# Nanobody design against dynactin subunit 5

The target is dynactin subunit 5 from Dikarya, possibly a single domain of it: MSQKSEYIQTETGNKVSRKSLIIGSQNIILGGKTIIQADCCIRGDLRRLVPQGQNAAAVAIAVGRYCFLSKSCLLRPPSKTYRGQFSYYPMKLGDHVFVGEGSVVEAAVIGSYVNIGKNCVIVCEQRRVGNFR

The starting nanobody, numbered sequentially along its chain: EVQLVESGGGLVQAGGSLRLSCAASGSISNSLLLRWYRQAPGKQRELVASISIRGRTDYVDSVKGRFTISRDNAENTLYLQMNSLKPEDTAVYYCWDRTIERPSEGYWGQGTQVTVSS

Predicted complex (target, then binder):
Amino acid sequence: MSQKSEYIQTETGNKVSRKSLIIGSQNIILGGKTIIQADCCIRGDLRRLVPQGQNAAAVAIAVGRYCFLSKSCLLRPPSKTYRGQFSYYPMKLGDHVFVGEGSVVEAAVIGSYVNIGKNCVIVCEQRRVGNFR
Amino acid sequence: EVQLVESGGGLVQAGGSLRLSCAASGSISNSLLLRWYRQAPGKQRELVASISIRGRTDYVDSVKGRFTISRDNAENTLYLQMNSLKPEDTAVYYCWDRTIERPSEGYWGQGTQVTVSS
């Protein structure tokens, strides 16, 4: 009963806490049946830098189905300066990803069935395929 | 570049109280998570209390009911009210700030000594 007042349900069955910090929601894709708990911060505003005059419809963060984003965790697209040009790069989480309470994920790719523990800090541009402690 | 300065530490008898303050050089309104840690001599630094951007608090079991973490965003200050102090609470206490700009590393204060005598 009280859980309904704390969460917004999306058409695809995602449950998003009303106390989460979803920035740039138009650039975020949730695959469905994914839970986002209180105080989670999802930085969909950190998009890839596009040249002037182009339409920027690029997804900043894609989260798969059946993921669980625990309280106070943070999803932030990675960044890189290449030949003097700074940009953020798209972030993708697979299906069945668990992100533990207070953890920070700043990685380009996290594979499916990955379990990220509590208070972990993941910073990587490479594909990640294992569990983190 | 945020600087954090703890104050309010000192010597206190068992059963006494202290209030620690952590003054930030910049705004803490966008701090995703603020925490107090402590480190006793010869031991690893341990989490004591956390407060989220929206005010949700968590405590390590050993301090629940005795310690209260709070934040004052208008004054850019984090507090730790410590009641019913025990000798095992003796440690250097550090504040820590996970900012939205630097969320992986955060910022550490310099620490303030708390000594609880029996």
């Amino acid at each position: 009963m009280s859980q309904k007042s704390e969460y917004i349900q999306t058409e695809t069955g995602n449950k998003v806490s009303r106390k989460s910090l979803i920035i740039g929601s138009q650039n975020i894709i949730l695959g469905g049946k994914t839970i986002i708990q209180a105080d989670c911060c999802i930085r969909g505003d950190l998009r890839r830098l596009v040249p002037q005059g182009q339409n920027a419809a690029a997804v900043a963060i894609a989260v798969g189905r059946y993921c669980f984003l625990s309280k106070s965790c943070l999803l932030r697209p990675p960044s890189k300066t290449y030949r003097g040009q700074f940009s953020y790069y798209p972030m993708k989480l697979g299906d069945h990803v668990f992100v533990g309470e207070g953890s920070v994920v700043e990685a380009a790719v996290i594979g499916s069935y990955v379990n990220i523990g509590k208070n972990c800090v993941i910073v990587c541009e490479q594909r990640r395929v294992g569990n983190f402690r | 570049e945020v600087q954090l300065v703890e104050s309010g530490g000192g010597l206190v008898q068992a059963g006494g109280s202290l209030r620690l303050s952590c003054a930030a050089s910049g705004s803490i309104s966008n701090s995703l998570l603020l925490r107090w840690y402590r480190q006793a001599p010869g031991k690893q630094r341990e989490l004591v209390a956390s407060i989220s951007i929206r005010g949700r608090t968590d405590y390590v079991d050993s301090v629940k009911g005795r310690f209260t973490i709070s934040r004052d965003n208008a004054e850019n200050t984090l507090y730790l009210q410590m009641n019913s102090l025990k000798p095992e609470d003796t440690a250097v206490y550090y504040c820590w700030d996970r900012t939205i700009e630097r969320p992986s590393e955060g910022y550490w204060g310099q620490g303030t000594q708390v000594t609880v005598s029996s």

All structures here are predictions, and every effect on binding is computed from them rather than measured.

## Around the CDR2 loop

Design 1. What does R54G, in the binder's CDR2, do to the starting design?

Result: The mutation is computed to be strongly unfavorable. Arg54 hydrogen-bonds to the backbone of target Lys19 and rests against Lys19 and Leu21, whereas the glycine variant cannot be placed reliably on the target. Glycine has no side chain and loosens the backbone, so it probably costs the loop both an anchor and some rigidity.

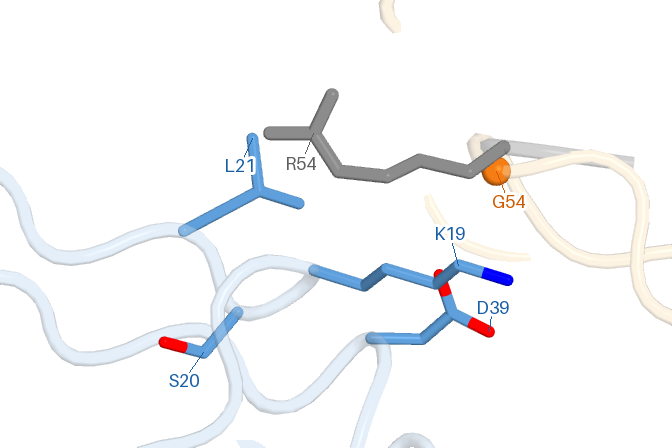
R54G laid onto the earlier pose near target Lys19, Ser20, Leu21 and Asp39, with the old side chain gray, the new one orange and target residues blue. Dashes in these pictures mark polar contacts in a single prediction; the description keeps to bonds found in a majority of the models.

Design 2. How does R56K, also in CDR2, compare with the starting design?

Result: It is a far poorer predicted binder. Arg56 forms a salt bridge with target Asp39, hydrogen-bonds to Ser72 and lies against Lys71. With lysine, no dependable binding mode emerges. The charge is unchanged, so the site probably needs arginine's longer reach and flat guanidinium group, which can serve several partners at once.

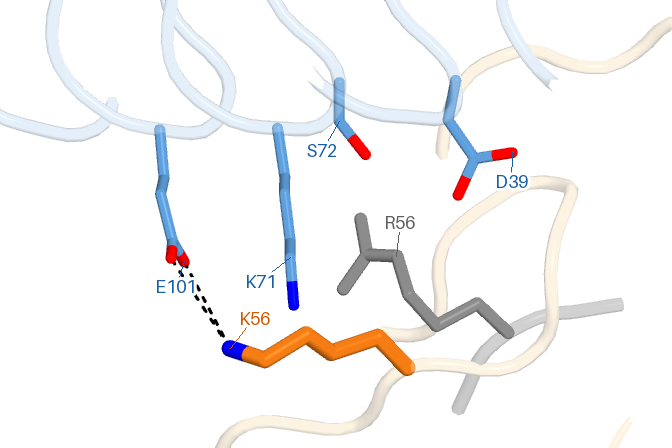
R56K with target Asp39, Lys71, Ser72 and Glu101.

Design 3. What follows from I53L and R54G in CDR2, together with S104T in CDR3?

Result: The modelled interaction gets weaker. In the starting design, Ile53 sits against target Leu21, Arg54 holds Lys19 and Ser104 hydrogen-bonds to target Glu106. The variant's position is too uncertain to say what replaces these contacts. R54G is the natural suspect, given design 1, but the other two mutations cannot be judged separately.

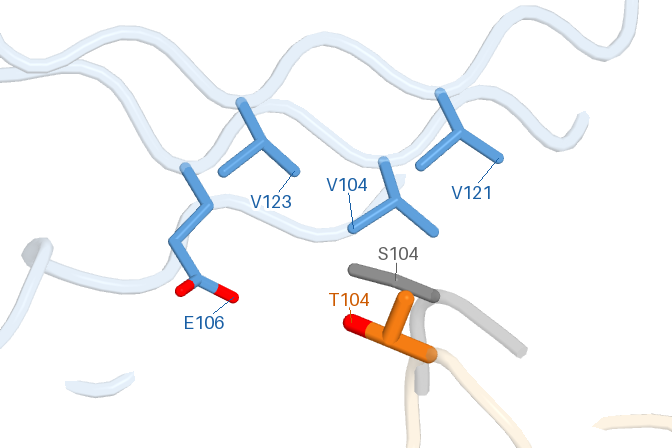
S104T with target Val104, Glu106, Val121 and Val123.

Design 4. How does the binder fare with R35Y in CDR1 and S52Y and R54S in CDR2?

Result: This combination is computed to be highly unfavorable. It replaces three hydrogen-bonding residues: Arg35 bonds to target Asn119, Ser52 to Asp39 and Arg54 to the Lys19 backbone. No convincing complex is predicted afterwards. A tyrosine may crowd the space of the small Ser52, and serine lacks arginine's reach, but the blame cannot be divided. The starting design remains the running best.

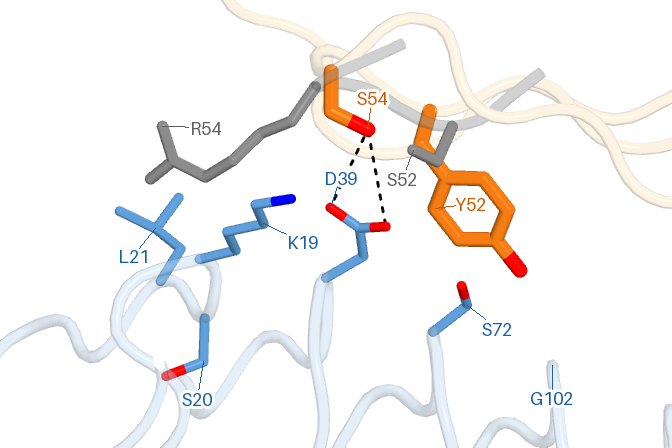
S52Y and R54S with target Lys19, Ser20, Leu21, Asp39, Ser72 and Gly102.

## CDR3 and the neighboring loops

Design 5. What is the effect of I100L, E101N and S104T, all in CDR3?

Result: This is a better predicted binder, and it becomes the running best with all three mutations. Ile100 only leaned on target Arg43, while Leu100 keeps that contact and adds a hydrogen bond through its backbone. Binder Glu101 grazed target Arg76, and Asn101 has no lasting partner. Thr104 gives up serine's hydrogen bond to target Glu106 for light contact with Val104, Glu106, Val121 and Val123.

The new backbone bond is a plausible source of the gain, and threonine's methyl group may suit the valines, but no mutation is isolated here.

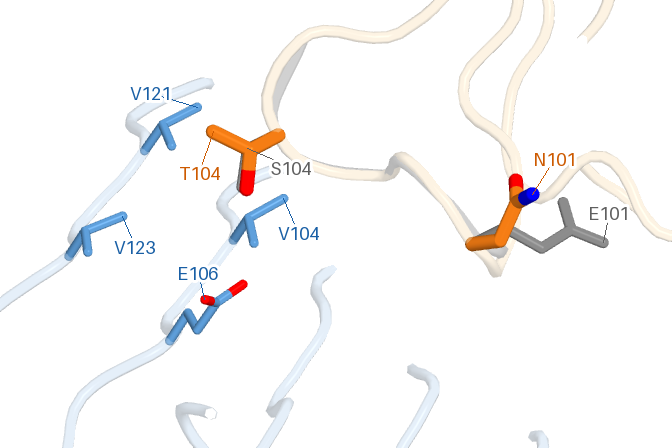
S104T and E101N, with target Val104, Glu106, Val121 and Val123.

Design 6. What happens when S52V is made in CDR2 of the new running best?

Result: The modelled interaction gets much weaker. Ser52 nestles against target Asp39 and hydrogen-bonds to it, while the valine variant finds no reliable placement. Valine has no hydroxyl and sets a branched, nonpolar group beside a carboxylate. Together with design 4, this suggests that the position needs to be both small and polar.

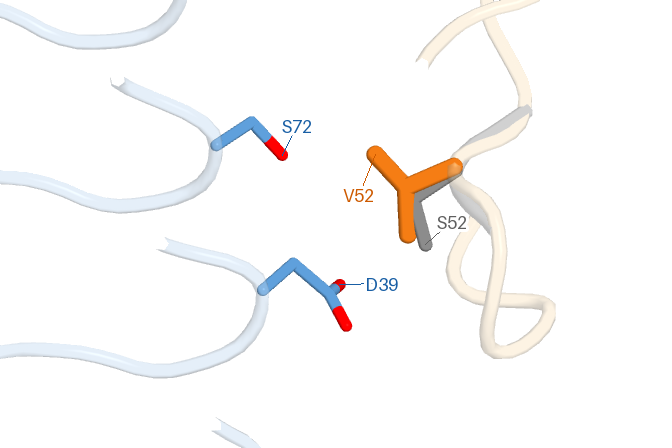
S52V laid onto the earlier pose, with target Asp39 and Ser72.

Design 7. Does T104L in CDR3 change the prediction?

Result: Predicted binding is essentially unchanged, and Thr104 stays. Where threonine only brushed the surface, leucine settles against target Val104, Val121 and Val123, a natural match for a hydrophobic side chain. However, binder Leu100 loses its backbone hydrogen bond to target Arg43. The two effects may cancel, which shows why a mutation should be judged across the whole loop.

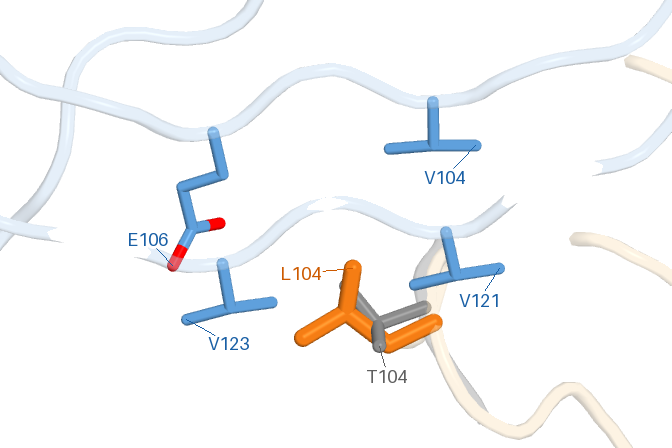
T104L with target Val104, Glu106, Val121 and Val123.

Design 8. What do R35L in CDR1 and P103Y in CDR3 do together?

Result: The pair makes a much poorer predicted binder. Arg35 hydrogen-bonds to target Asn119, and Pro103 lies against target Leu74 and Arg76. With both replaced, the binding mode becomes uncertain. Leucine's side chain cannot form that hydrogen bond, and tyrosine trades proline's compact, backbone-restraining ring for a much larger group. Either could be responsible.

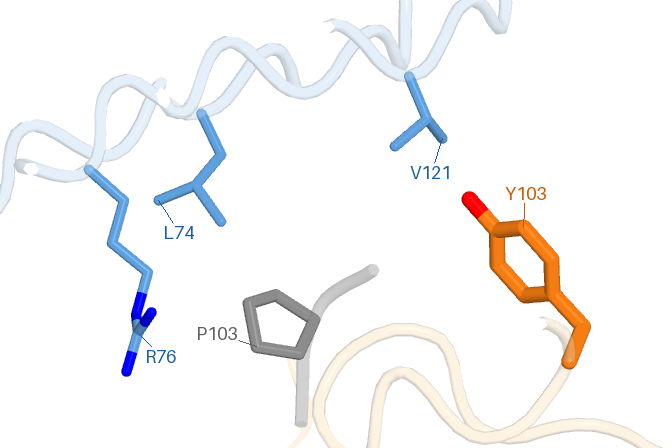
P103Y laid onto the earlier pose, with target Leu74, Arg76 and Val121.

Design 9. How does R102N in CDR3 compare with the running best?

Result: The mutation is computed to be favorable and is carried forward. Neither Arg102 nor Asn102 makes persistent contact with the target, so the contacts do not explain the gain. Removing a positive charge from a loop that lies near target Arg43 and Arg76 might help, as might a change in the loop's preferred shape, but both ideas are conjecture.

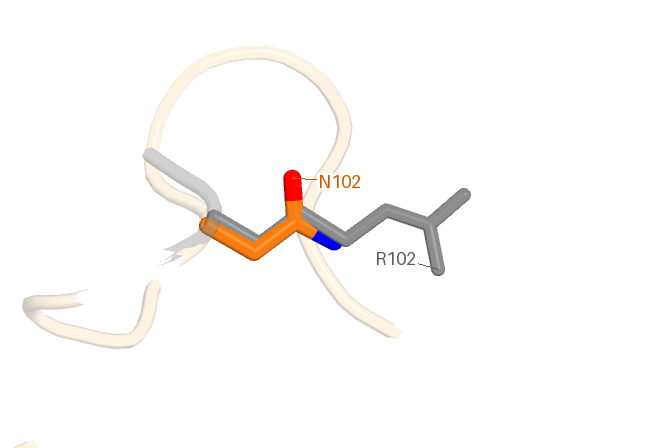
R102N, with no target residue close enough to be drawn.

Design 10. What comes of combining L33P in CDR1, R54A in CDR2 and T104W in CDR3?

Result: The modelled interaction weakens sharply. In the running best, Leu33 touches target Ser72, Arg54 bonds to the Lys19 backbone and Thr104 rests on Val121. The variant has no trustworthy placement. Proline may distort CDR1, alanine lacks arginine's reach, and tryptophan may be too bulky for the valine patch. Their separate effects are unknown, although every design that replaces Arg54 has fared worse.

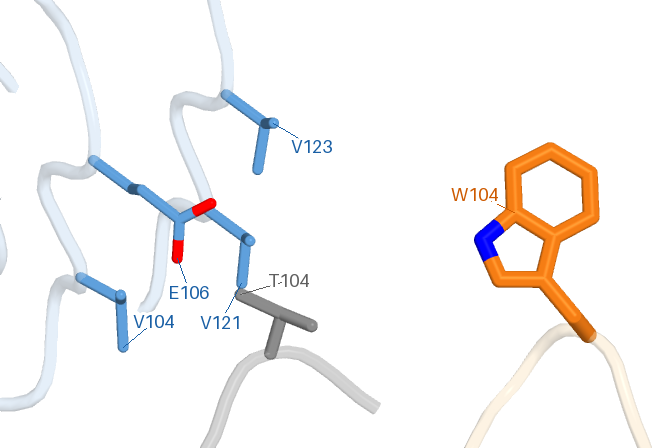
T104W laid onto the earlier pose, with target Val104, Glu106, Val121 and Val123.

## The three loops along the target's strands

Design 11. What is the outcome of L32F in CDR1 with G106S in CDR3?

Result: The modelled interaction gets stronger, and both mutations enter the running best. Leu32 contacted target Cys41 and Leu74, and Phe32 covers these as well as Ser72 and Cys73. Binder position 106 has no stable partner as either glycine or serine. Elsewhere, Pro103 gains contact with target Val104 and Thr104 with target Glu106, while Leu100 stops leaning on Arg43 but keeps its backbone bond.

The broad aromatic ring plausibly fills this largely nonpolar patch better than leucine does. Serine could also contribute by stiffening CDR3, so the credit belongs to the pair.

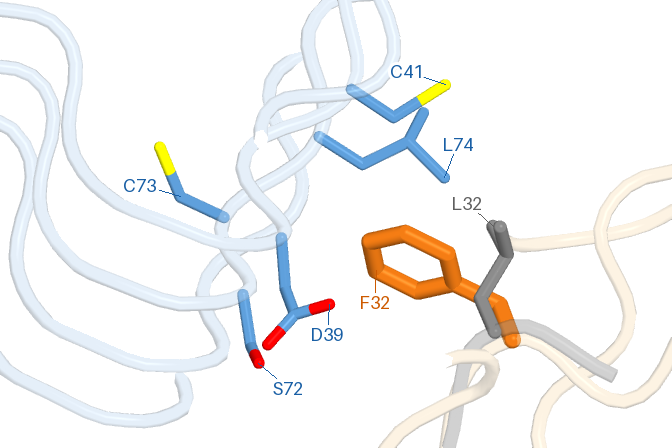
L32F with target Asp39, Cys41, Ser72, Cys73 and Leu74.

Design 12. What does L100V in CDR3 do to this running best?

Result: It is computed to be very unfavorable. Leu100 hydrogen-bonds to target Arg43 through its backbone, and the valine variant does not settle convincingly on the target. Valine has the same backbone groups, so that contact alone does not explain the loss. Since isoleucine also supported a complex, a side chain larger than valine's may be needed to hold the loop in place.

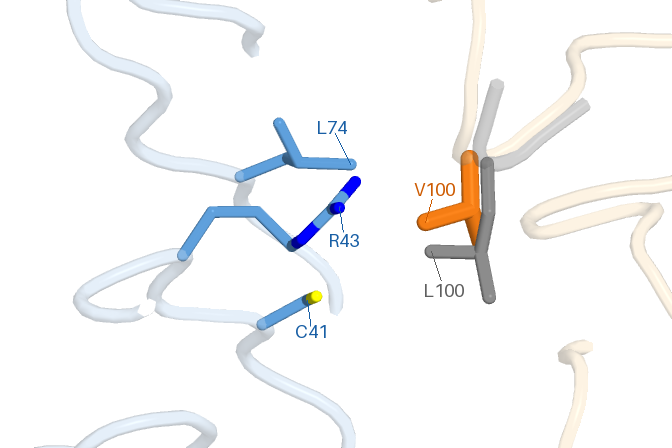
L100V with target Cys41, Arg43 and Leu74.

Design 13. How do R98K and T104S, both in CDR3, affect the binder?

Result: The variant is a far poorer predicted binder. Arg98 hydrogen-bonds to the backbone of target Gly102 and lies on target Val104, while Thr104 now contacts target Glu106, Val121 and Val123. No reliable complex is modelled after the change. Serine at 104 was compatible with the starting complex, which points suspicion at lysine's shorter reach, though losing threonine's methyl group may matter too.

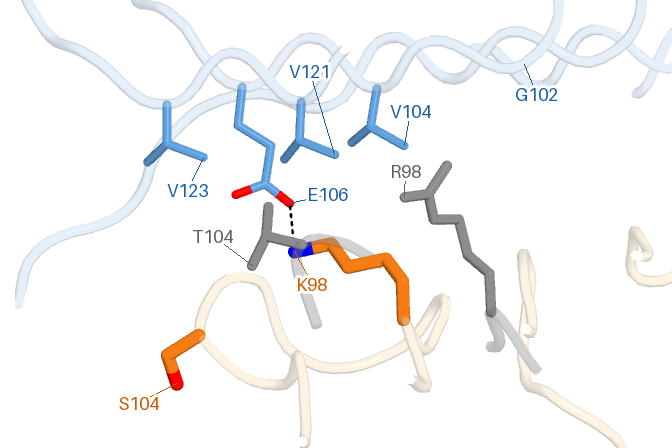
R98K and T104S with target Gly102, Val104, Glu106, Val121 and Val123.

Design 14. What happens with R56S in CDR2 and R98L in CDR3?

Result: The modelled interaction becomes far weaker. Ser56 has no lasting contact, so arginine's salt bridge to target Asp39 and hydrogen bond to Ser72 disappear, along with its close approach to the like-charged Lys71. Leu98 lies against target Leu74 and Val104 but loses arginine's bond to the Gly102 backbone.

The binder also shifts on the target. Its Arg35 switches from Asn119 to the Gly102 backbone, its Leu47 meets Asn119, and its Arg54 moves against Asp39 as Ser52 lets go. The new contacts apparently cannot make up for the lost polar network.

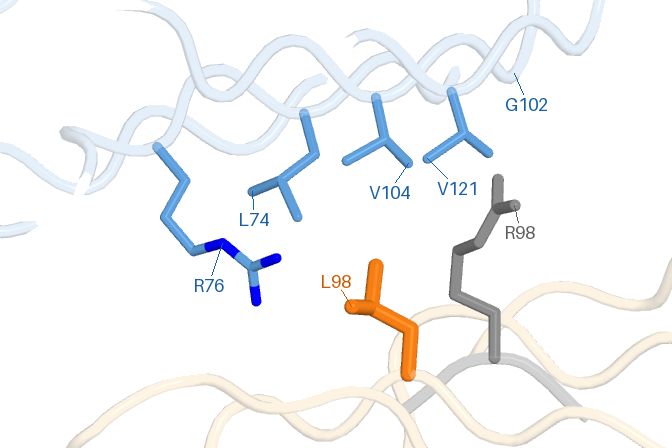
R98L with target Leu74, Arg76, Gly102, Val104 and Val121.

Design 15. What does R35S in CDR1 do on its own?

Result: The mutation is computed to be strongly unfavorable. Arg35 hydrogen-bonds to target Asn119, and with serine the binder's placement is unresolved. Serine can form hydrogen bonds but is probably too short to make this one. A need for a long hydrogen-bond donor such as arginine also fits designs 4 and 8.

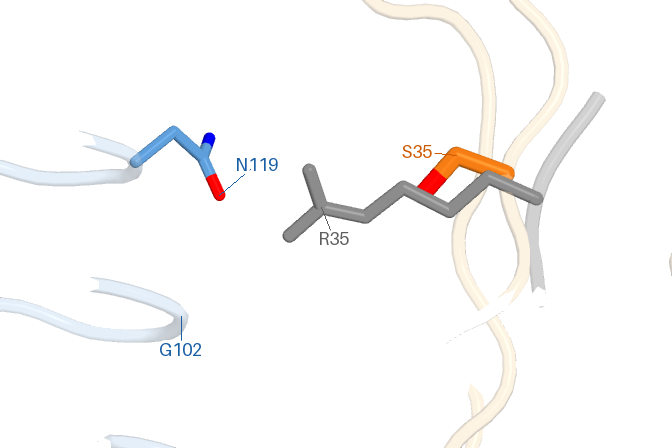
R35S with target Gly102 and Asn119.

Design 16. How does the combination of F32P in CDR1 and R56F in CDR2 fare?

Result: It gives a much poorer predicted binder. Phe32 covers target Cys41, Ser72, Cys73 and Leu74, and Arg56 links Asp39 with Ser72. The double mutant has no well-defined binding mode. Proline offers far less surface and constrains the backbone, while phenylalanine can form neither of arginine's polar links. Either change could suffice.

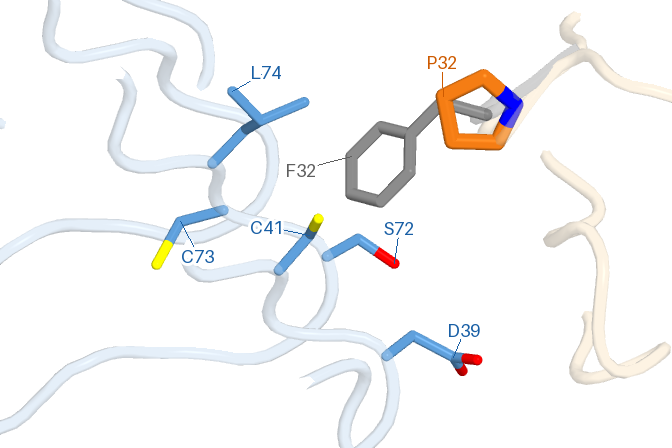
F32P laid onto the earlier pose, with target Asp39, Cys41, Ser72, Cys73 and Leu74.

Design 17. What is the effect of L100G in CDR3?

Result: The modelled interaction gets much weaker. Leu100 holds target Arg43 by a backbone hydrogen bond, and the glycine variant cannot be positioned with confidence. As with valine, the backbone groups remain, so the likelier cause is the loss of side-chain bulk that supports the loop, perhaps worsened by glycine's flexibility.

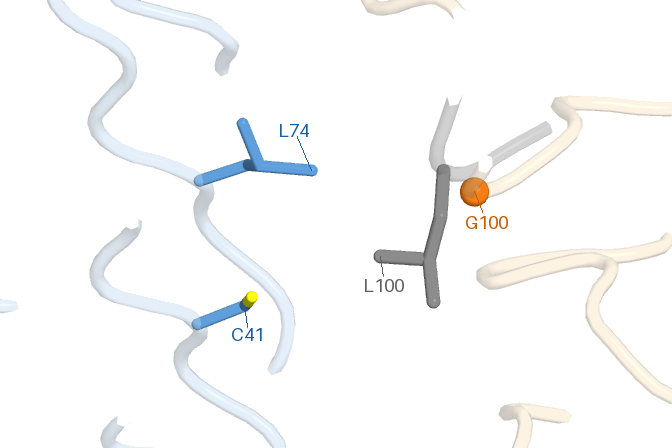
L100G laid onto the earlier pose, with target Cys41 and Leu74.

## The whole interface

The best overall is design 11, which carries L32F, I100L, E101N, R102N, S104T and G106S. It is a far better predicted binder than the starting design, although its modelled interface is only moderately certain.

Its sequence is: EVQLVESGGGLVQAGGSLRLSCAASGSISNSFLLRWYRQAPGKQRELVASISIRGRTDYVDSVKGRFTISRDNAENTLYLQMNSLKPEDTAVYYCWDRTLNNPTESYWGQGTQVTVSS

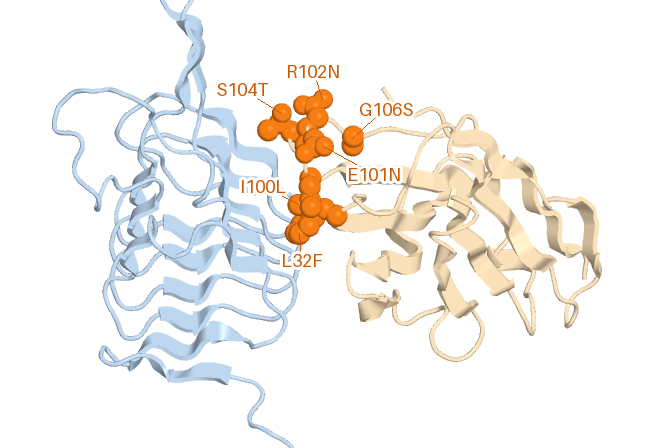
The final complex, with the target pale blue, the binder pale orange and the side chains that differ from the start as orange spheres.

The predictions favor a binder that keeps its polar anchors on the target's loops. These are Arg35 for target Asn119, Arg54 for the backbone of Lys19 and Ser20, Arg56 for Asp39 and Ser72, and the small hydroxyl-bearing Ser52 for Asp39. Each has a single replacement that is computed to be very costly, even lysine at 56. Arg98, bonded to the target's Gly102 backbone, also appears important, although it is only changed in combinations.

On the target's strands, the predictions favor well-fitted, mostly nonpolar side chains: phenylalanine at binder position 32 over Cys41 and Leu74, leucine at 100 with its backbone bonded to Arg43, and proline at 103 against Leu74, Arg76 and Val104. At binder position 104, threonine and leucine serve about equally over the valine patch. Neutral polar residues at binder positions 101, 102 and 106 accompany the gains without steady target contact, and only Asn102 is shown to help on its own.

The changes to avoid, by these predictions, are shortening the anchoring arginines, putting a nonpolar or bulky group at 52, shrinking the side chain at 100, and trading the polar network for extra hydrophobic contact.